The target is an NAD(P)-binding Rossmann-fold superfamily protein from asterids.

Target sequence: MNSKEQDPLSSSPSSRWWSKNTVAIVTGANKGIGFSLVRRFAELGLTVILTARDSARGLKAVDALMAQGLHVHFFRLDVSDPSSIQSFVSWFKERFGALDILVSSSTHEK

Starting nanobody, numbered sequentially along the chain: DVQLVESGGGLVQPGGSLRLSCAASGRTISIDTMGWFRQAPGKEREFVVAIGYNGRTHDAVSLEGRFTISRDNAKNTVYLQINSLRPEDTAVYYCASIENWLPFYEPRESDVDYWGQGTLVTVSS

A model of the two together, with the target as the first chain:
Amino acid sequence: MNSKEQDPLSSSPSSRWWSKNTVAIVTGANKGIGFSLVRRFAELGLTVILTARDSARGLKAVDALMAQGLHVHFFRLDVSDPSSIQSFVSWFKERFGALDILVSSSTHEK
Amino acid sequence: DVQLVESGGGLVQPGGSLRLSCAASGRTISIDTMGWFRQAPGKEREFVVAIGYNGRTHDAVSLEGRFTISRDNAKNTVYLQINSLRPEDTAVYYCASIENWLPFYEPRESDVDYWGQGTLVTVSS
């Protein structure tokens, strides 16, 4: 048991309330700033969903994190496609319920 | 135009073994999580076993490890080996393709992107 799991006070507003049960979704996360945020959230123990519009690139990013001992979920998501968004939202609500953190990175990263 | 075609079903005796195949076309399955579900008469379809793009497997807890999934990416095919068959294993077995990667959660029907037509396994009582 880790007594630090319930520490609401941290050095930044976004990390002061986080825990193992915190769910973070990062869009466009197979490279660049999005990938760096996924890695950092995973290092902090959050449940992270790495998303990318291309599954092969997204899973390559998942493999890179796994090589560092970090495990994240992957879901294909194209934020420019309303049907892709609807499918993701429907799946997420059924599977996870509430969202804690959403980060959208630049689309030209693709 | 993605198709998953199961084969290998049939009538078997209790204690026997059977191997099912699922040949995929219209999509390279090497980057998917591939799985097997089954539906017994009068019951909801239930998860059996899955294998991730990286070879990691996940078995349904209730099935006691009697079901083994494997994948041959060169043939774009997955297999289900069923050992120590019991009458309660009588079901239609469905191949499933899942684009998501959820390493710590058991796959559900809602995760499945493509389904096969199913192949019937009957275990004599």
């Amino acid at each position: 048991m880790n007594s630090k799991e319930q520490d609401p006070l941290s050095s930044s507003p976004s990390s002061r309330w986080w825990s193992k049960n915190t769910v973070a979704i990062v869009t466009g996360a197979n490279k660049g700033i999005g990938f760096s945020l996924v890695r950092r959230f995973a290092e902090l123990g959050l449940t992270v969903i790495l998303t990318a519009r291309d599954s092969a690139r997204g899973l390559k990013a998942v493999d890179a994190l796994m090589a560092q001992g970090l495990h994240v979920h992957f879901f294909r998501l194209d934020v420019s496609d309303p049907s892709s968004i609807q499918s993701f939202v429907s799946w997420f609500k059924e599977r996870f319920g509430a969202l804690d953190i959403l980060v959208s990175s630049s689309t030209h990263e693709k | 135009d993605v198709q998953l075609v199961e084969s290998g079903g049939g009538l078997v005796q209790p204690g026997g073994s059977l191997r099912l195949s699922c040949a995929a076309s219209g999509r390279t399955i090497s980057i998917d999580t591939m799985g097997w579900f089954r539906q017994a008469p009068g019951k909801e379809r239930e998860f059996v076993v899955a294998i991730g793009y990286n070879g990691r497997t996940h078995d349904a807890v209730s099935l006691e490890g009697r079901f083994t999934i494997s994948r041959d990416n060169a043939k774009n095919t997955v297999y289900l080996q069923i050992n120590s068959l019991r009458p309660e294993d009588t079901a239609v077995y469905y191949c499933a393709s899942i684009e998501n990667w959820l390493p710590f959660y058991e796959p559900r029907e809602s995760d499945v992107d493509y389904w096969g037509q199913g192949t019937l396994v009957t275990v004599s009582s």

All structures and changes in binding here are a computer model's predictions, not measurements.

## Round 1: positions 102, 103 and 110

Q: In the binder's CDR3, L102 packs against target H73 and W91, P103 lies against V72 and H73, and S110 hydrogen-bonds to E94. What do L102Q, P103Q and S110R do together?

A: The variant ranks far lower than the starting design, and the model cannot place it reliably. Polar glutamines may suit this largely aromatic patch poorly, and losing proline may loosen the loop, but no mutation can be singled out.

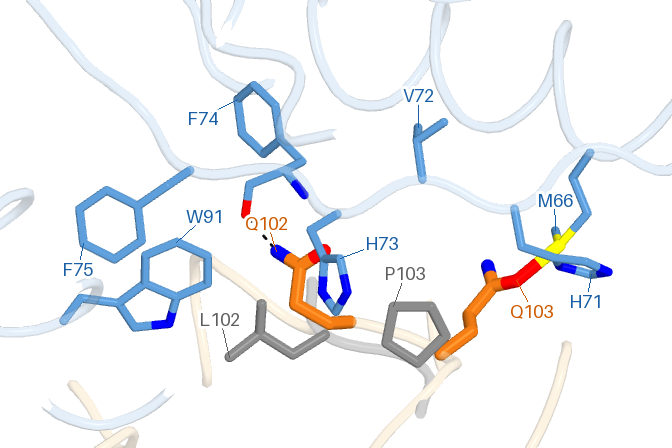
L102Q and P103Q near target V72, H73 and W91, with old side chains in gray, new ones in orange and target residues in blue. Dashes in these pictures mark polar contacts in a single prediction; a bond that most other predictions lack is treated as absent in the text.

## Round 2: position 31

Q: I31, in CDR1, only grazes S55, A56 and L59 on a target helix. How does I31L fare?

A: Computed binding goes up, and I31L joins the current lead. Leucine settles against those same residues, probably because branching farther from the backbone puts its methyl groups within better reach of the helix.

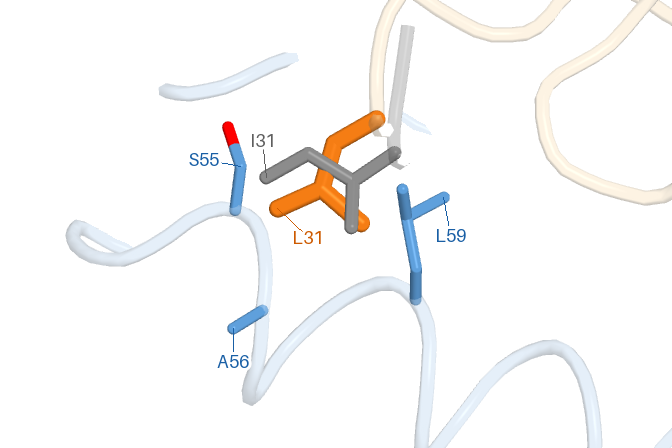
I31L beside target S55, A56 and L59.

## Round 3: positions 31, 100 and 105

Q: Binder L31 rests on that helix, N100 on target F75, and Y105 on H73, R95 and F96. What follows from L31M, N100F and Y105W?

A: This is a much poorer predicted binder than the current lead, with no dependable docking position. The larger rings may crowd the interface, though the methionine could also contribute.

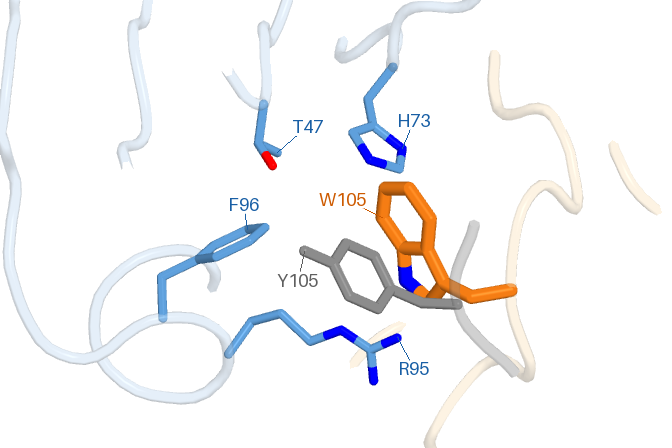
Y105W, with the variant laid onto the earlier design's pose, near target H73, R95 and F96.

## Round 4: position 108

Q: R108, in CDR3, packs against target R95, bringing positive charges close together. What happens with R108L?

A: The design scores far below the current lead. Leucine removes the like-charge pairing and touches target E94 and R95, so the contacts do not explain the drop.

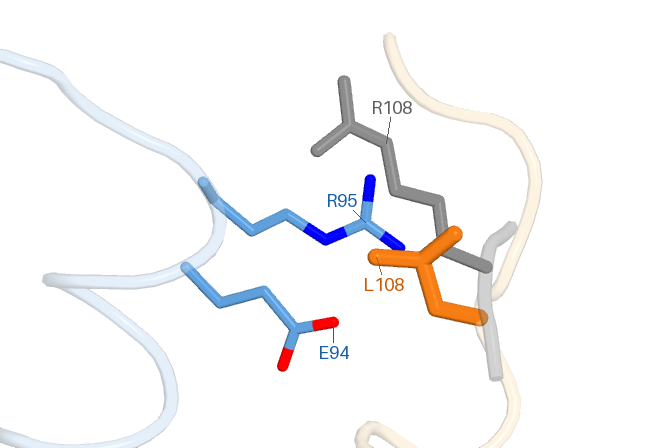
R108L beside target E94 and R95.

## Round 5: positions 31, 101 and 105

Q: Binder W101 touches target L59 and forms a backbone-to-backbone hydrogen bond with strand residue F74. L31 sits on S55, A56 and L59, and Y105 on H73, R95 and F96. How do L31T, W101Y and Y105R fare?

A: Computed binding falls sharply, and the pose becomes uncertain. Threonine offers the helix less nonpolar surface, and arginine could repel target R95. Both are plausible causes, but neither is tested alone.

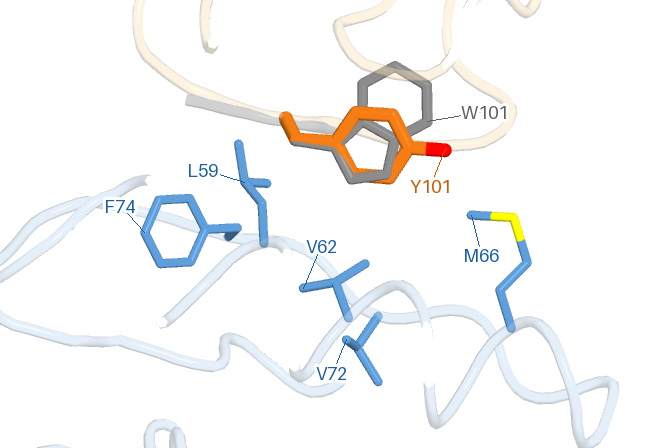
W101Y near target L59, V62, M66 and F74.

## Round 6: position 106

Q: E106, in CDR3, hydrogen-bonds through its backbone to target R95. Does E106Q make a difference?

A: It ranks about level with the current lead and is not kept. Glutamine makes the same backbone bond, which suggests that the side chain's charge matters little here.

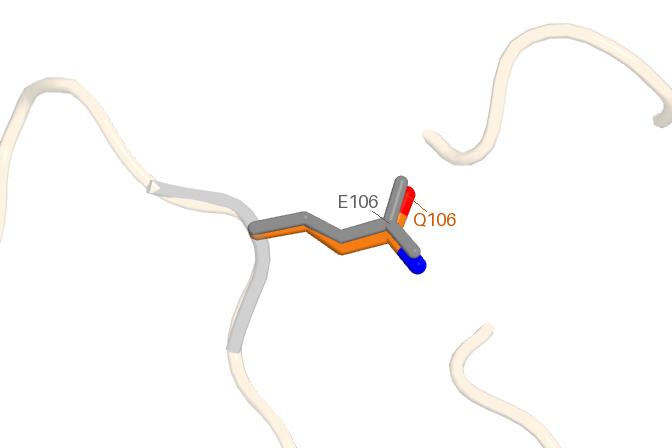
E106Q, with no target residue close enough to be drawn.

## Round 7: position 105

Q: Binder Y105 spans target H73, R95 and F96. What does Y105H do on its own?

A: By the model, the variant is far less likely to bind. Histidine retains R95 but loses H73 and F96. Its small, polar ring is probably a poor substitute for tyrosine's hydrophobic surface.

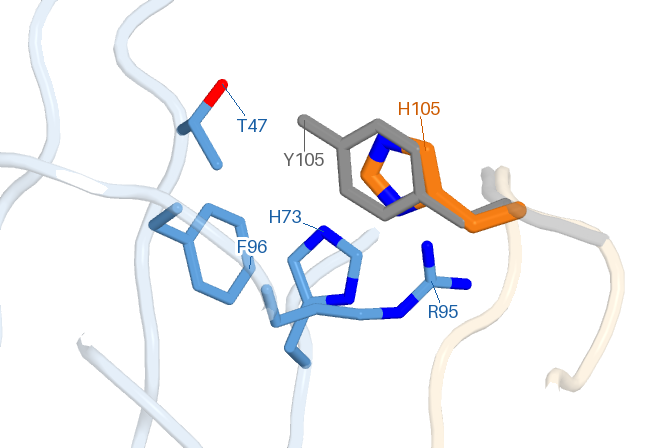
Y105H near target H73, R95 and F96.

## Round 8: position 102

Q: Binder L102 lies against the rings of target H73 and W91. What is the effect of L102N?

A: It scores far below the current lead, and no convincing complex emerges. Asparagine is close to leucine in size but polar, so this site likely needs a hydrophobic side chain. That also fits the glutamine in round 1.

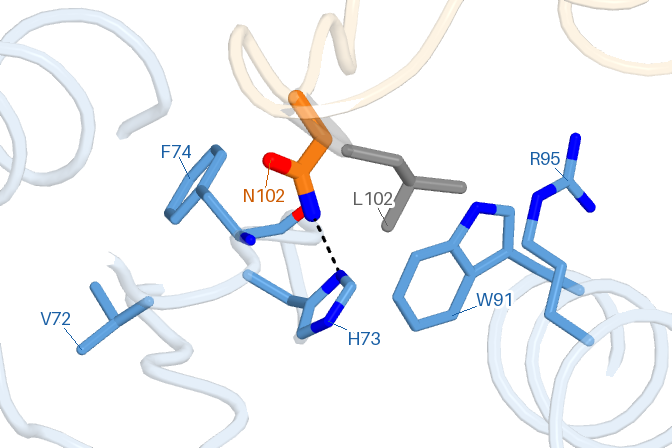
L102N near target H73 and W91.

## Round 9: position 101

Q: Binder W101 contacts target L59 while its backbone pairs with F74. How does W101Q compare?

A: The result is a far poorer predicted binder that the model cannot dock with confidence. Glutamine has the same backbone groups, so the side chain appears to matter too, perhaps because a ring packed against the helix steadies the pairing.

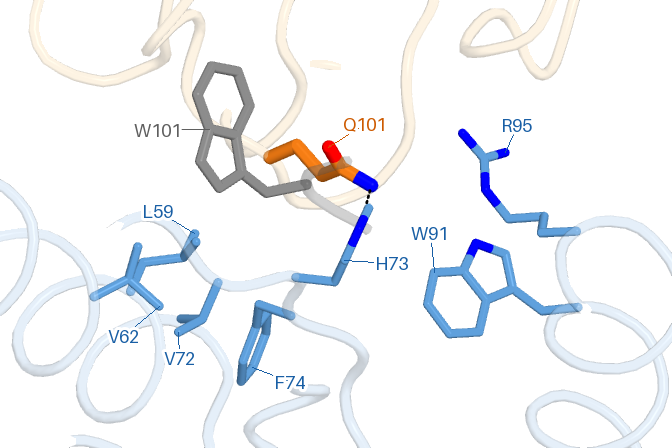
W101Q near target L59, V62 and F74.

## Round 10: positions 100, 101 and 105

Q: In CDR3, N100 touches target F75, W101 meets L59 and F74, and Y105 covers H73, R95 and F96. What comes of N100H, W101Y and Y105L?

A: The combination ranks higher and becomes the current lead. H100 stays on target F75, Y101 packs against V62 and keeps the backbone bond to F74, and L105 holds the contacts tyrosine made.

The credit cannot be divided, but position 105 evidently need not be aromatic, and leucine may supply the hydrophobic surface that histidine lacks. W101Y is also part of round 5, so that loss probably comes from the accompanying mutations or their combination.

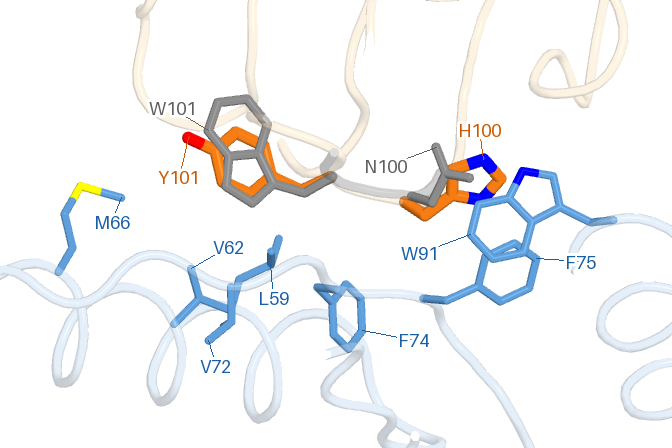
W101Y and N100H near target V62, F74 and F75.

## Round 11: positions 99, 100 and 108

Q: Binder E99 forms a salt bridge with target R76, H100 rests on F75, and R108 lies against R95. What do E99Q, H100V and R108K do?

A: Computed binding is essentially unchanged, and the current lead stays. Q99 gives up the salt bridge, V100 touches target W91 as well as F75, and K108 remains a positive charge beside R95. Elsewhere, binder L31 loses target S55, and binder S110 loses its hydrogen bond to E94. The added packing may offset these losses, or they may simply cost little.

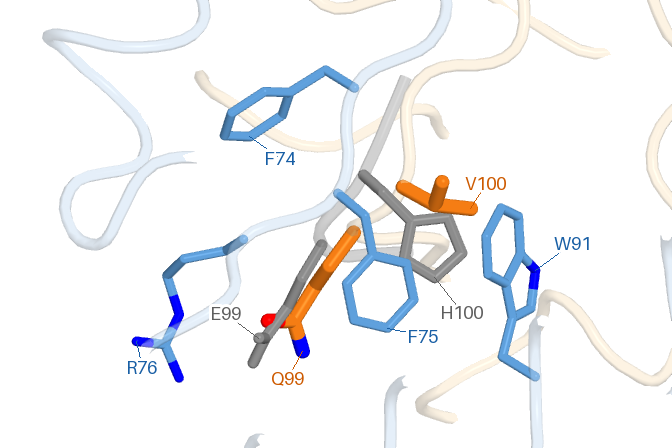
H100V and E99Q near target F75, R76 and W91.

## Round 12: position 108

Q: Binder R108 still sits against the like-charged target R95. How does R108L fare with the round 10 mutations in place?

A: It scores below the current lead, though by less than in round 4. Leucine packs against target R95 alone. Removing the apparent repulsion again brings no benefit, and the contacts leave the reason unclear.

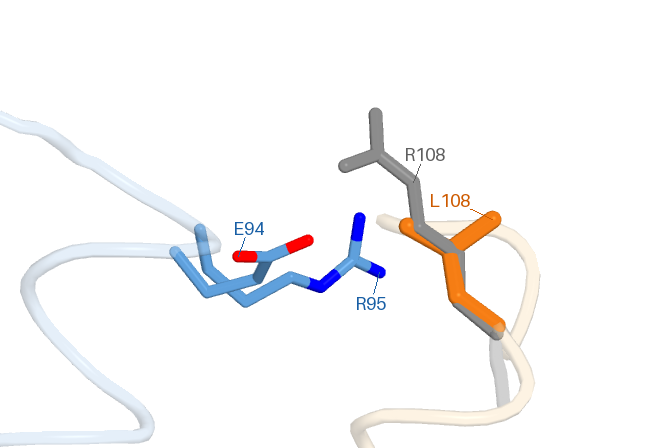
R108L near target E94 and R95.

## Round 13: positions 53, 108 and 110

Q: Y53, in CDR2, packs against target L59 and D63 and hydrogen-bonds to D63. Binder R108 touches R95, while S110 packs on and hydrogen-bonds to E94. What about Y53F, R108K and S110T?

A: The model rates this variant less likely to bind. F53 and T110 keep their packing but lose their hydrogen bonds, and K108 stays by target R95. Binder Y101 gains target L59, while binder L31 loses S55.

Since round 11 tolerates both K108 and the loss of the bond to E94, suspicion falls on phenylalanine's inability to donate a hydrogen bond to D63, though this is not isolated.

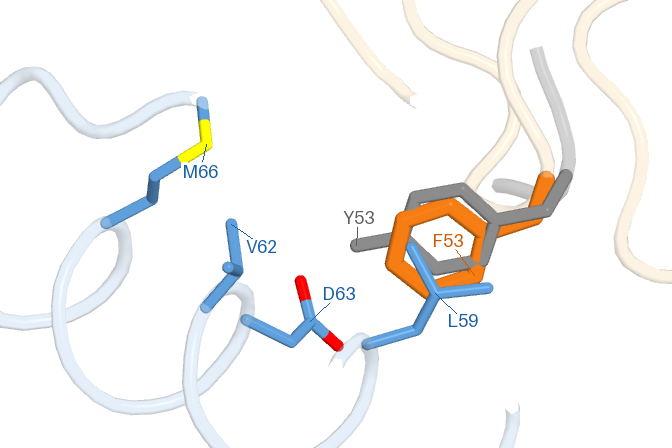
Y53F beside target L59 and D63.

## Round 14: positions 53, 56 and 110

Q: Binder Y53 engages target L59 and D63, binder R56 just brushes target H71, and S110 bonds to E94. What results from Y53I, R56A and S110K?

A: The design ranks much lower, and its placement is unreliable. Isoleucine has neither a ring nor a donor for target D63, which may contribute, as may the shortened side chain at 56 or the long, charged one at 110.

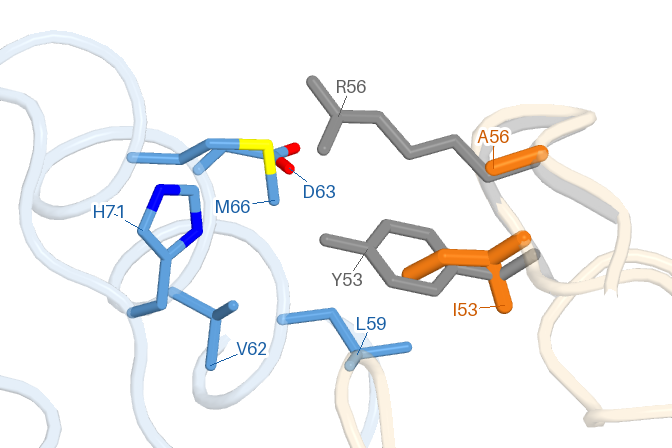
Y53I and R56A, with the variant laid onto the earlier design's pose, near target L59, D63 and H71.

## Round 15: positions 53, 58 and 102

Q: Binder Y53 packs against target L59 and D63 and bonds to D63, H58 in CDR2 has no stable contact, and L102 touches H73 and W91. How do Y53H, H58Q and L102F fare?

A: They give a better predicted binder, which takes over as the current lead. H53 preserves the packing and the hydrogen bond, Q58 makes no lasting contact, and F102 adds target F75 to H73 and W91.

Nearby, binder N54 gains a hydrogen bond to target D63, binder R56 packs against M66, and H100 bonds to the backbone of R76. Binder P103 loses target V72, and L105 loses F96. Fuller aromatic packing and added hydrogen bonding could both help, but their shares are unknown.

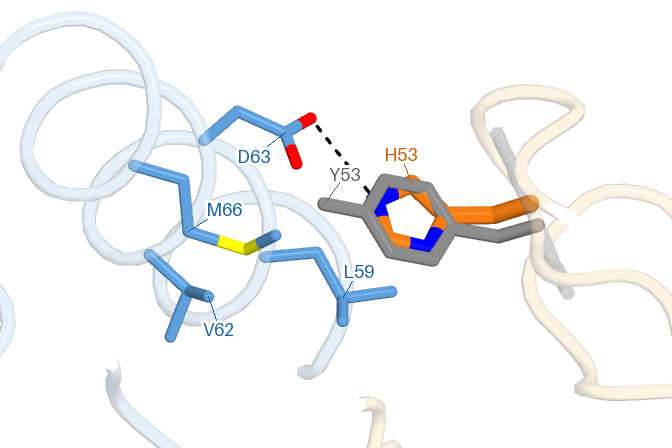
Y53H beside target L59 and D63.

## Round 16: positions 28, 98 and 108

Q: Binder T28 in CDR1 and I98 in CDR3 make no consistent target contact, and R108 lies against target R95. What do T28S, I98M and R108L do?

A: The variant scores about the same as the current lead and is not carried forward. S28 and M98 remain off the interface, and L108 packs against target R95. With rounds 4 and 12, this suggests that leucine's cost depends on the rest of the binder.

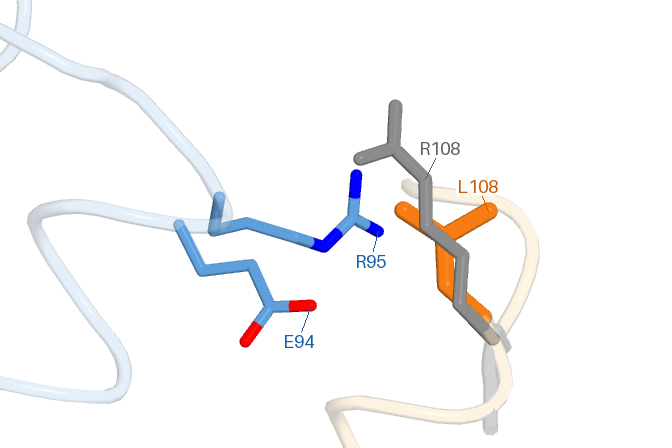
R108L alongside target E94 and R95.

## What the predictions favor

The best design overall is that of round 15, carrying I31L, Y53H, H58Q, N100H, W101Y, L102F and Y105L. It ranks far higher than the start, and its interface is modelled with confidence.

Final sequence: DVQLVESGGGLVQPGGSLRLSCAASGRTISLDTMGWFRQAPGKEREFVVAIGHNGRTQDAVSLEGRFTISRDNAKNTVYLQINSLRPEDTAVYYCASIEHYFPFLEPRESDVDYWGQGTLVTVSS

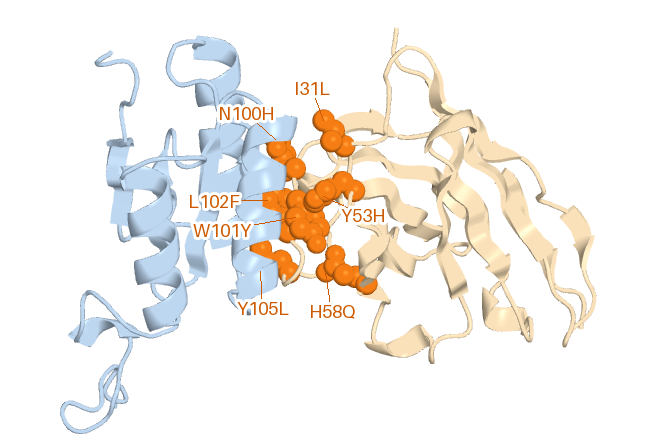
The whole final complex, with the target in pale blue, the binder in pale orange and side chains that differ from the start as orange spheres.

CDR3 carries most of the interface. The predictions favor an aromatic residue at binder position 101, packed against target L59, V62 and M66, with its backbone paired to F74. They favor leucine or phenylalanine at 102, against target H73 and W91, and leucine or tyrosine at 105, against H73 and R95. Histidine at 100 suits target F75 and R76, though valine is tolerated in combination.

Along the target helix, leucine is preferred to isoleucine at binder position 31. At 53, the better-ranked designs have a ring that can hydrogen-bond to target D63.

The best design also keeps binder P103 and F104 against target M66 and H73, E99 paired with R76, and D111 bonded to W91 and R95, although none of these is tested alone.

The predictions argue against polar amides at binder positions 101 and 102, and against histidine at 105. They also give no reason to replace binder R108 just because it neighbors target R95, as no variant with leucine there ranks higher than the design it comes from.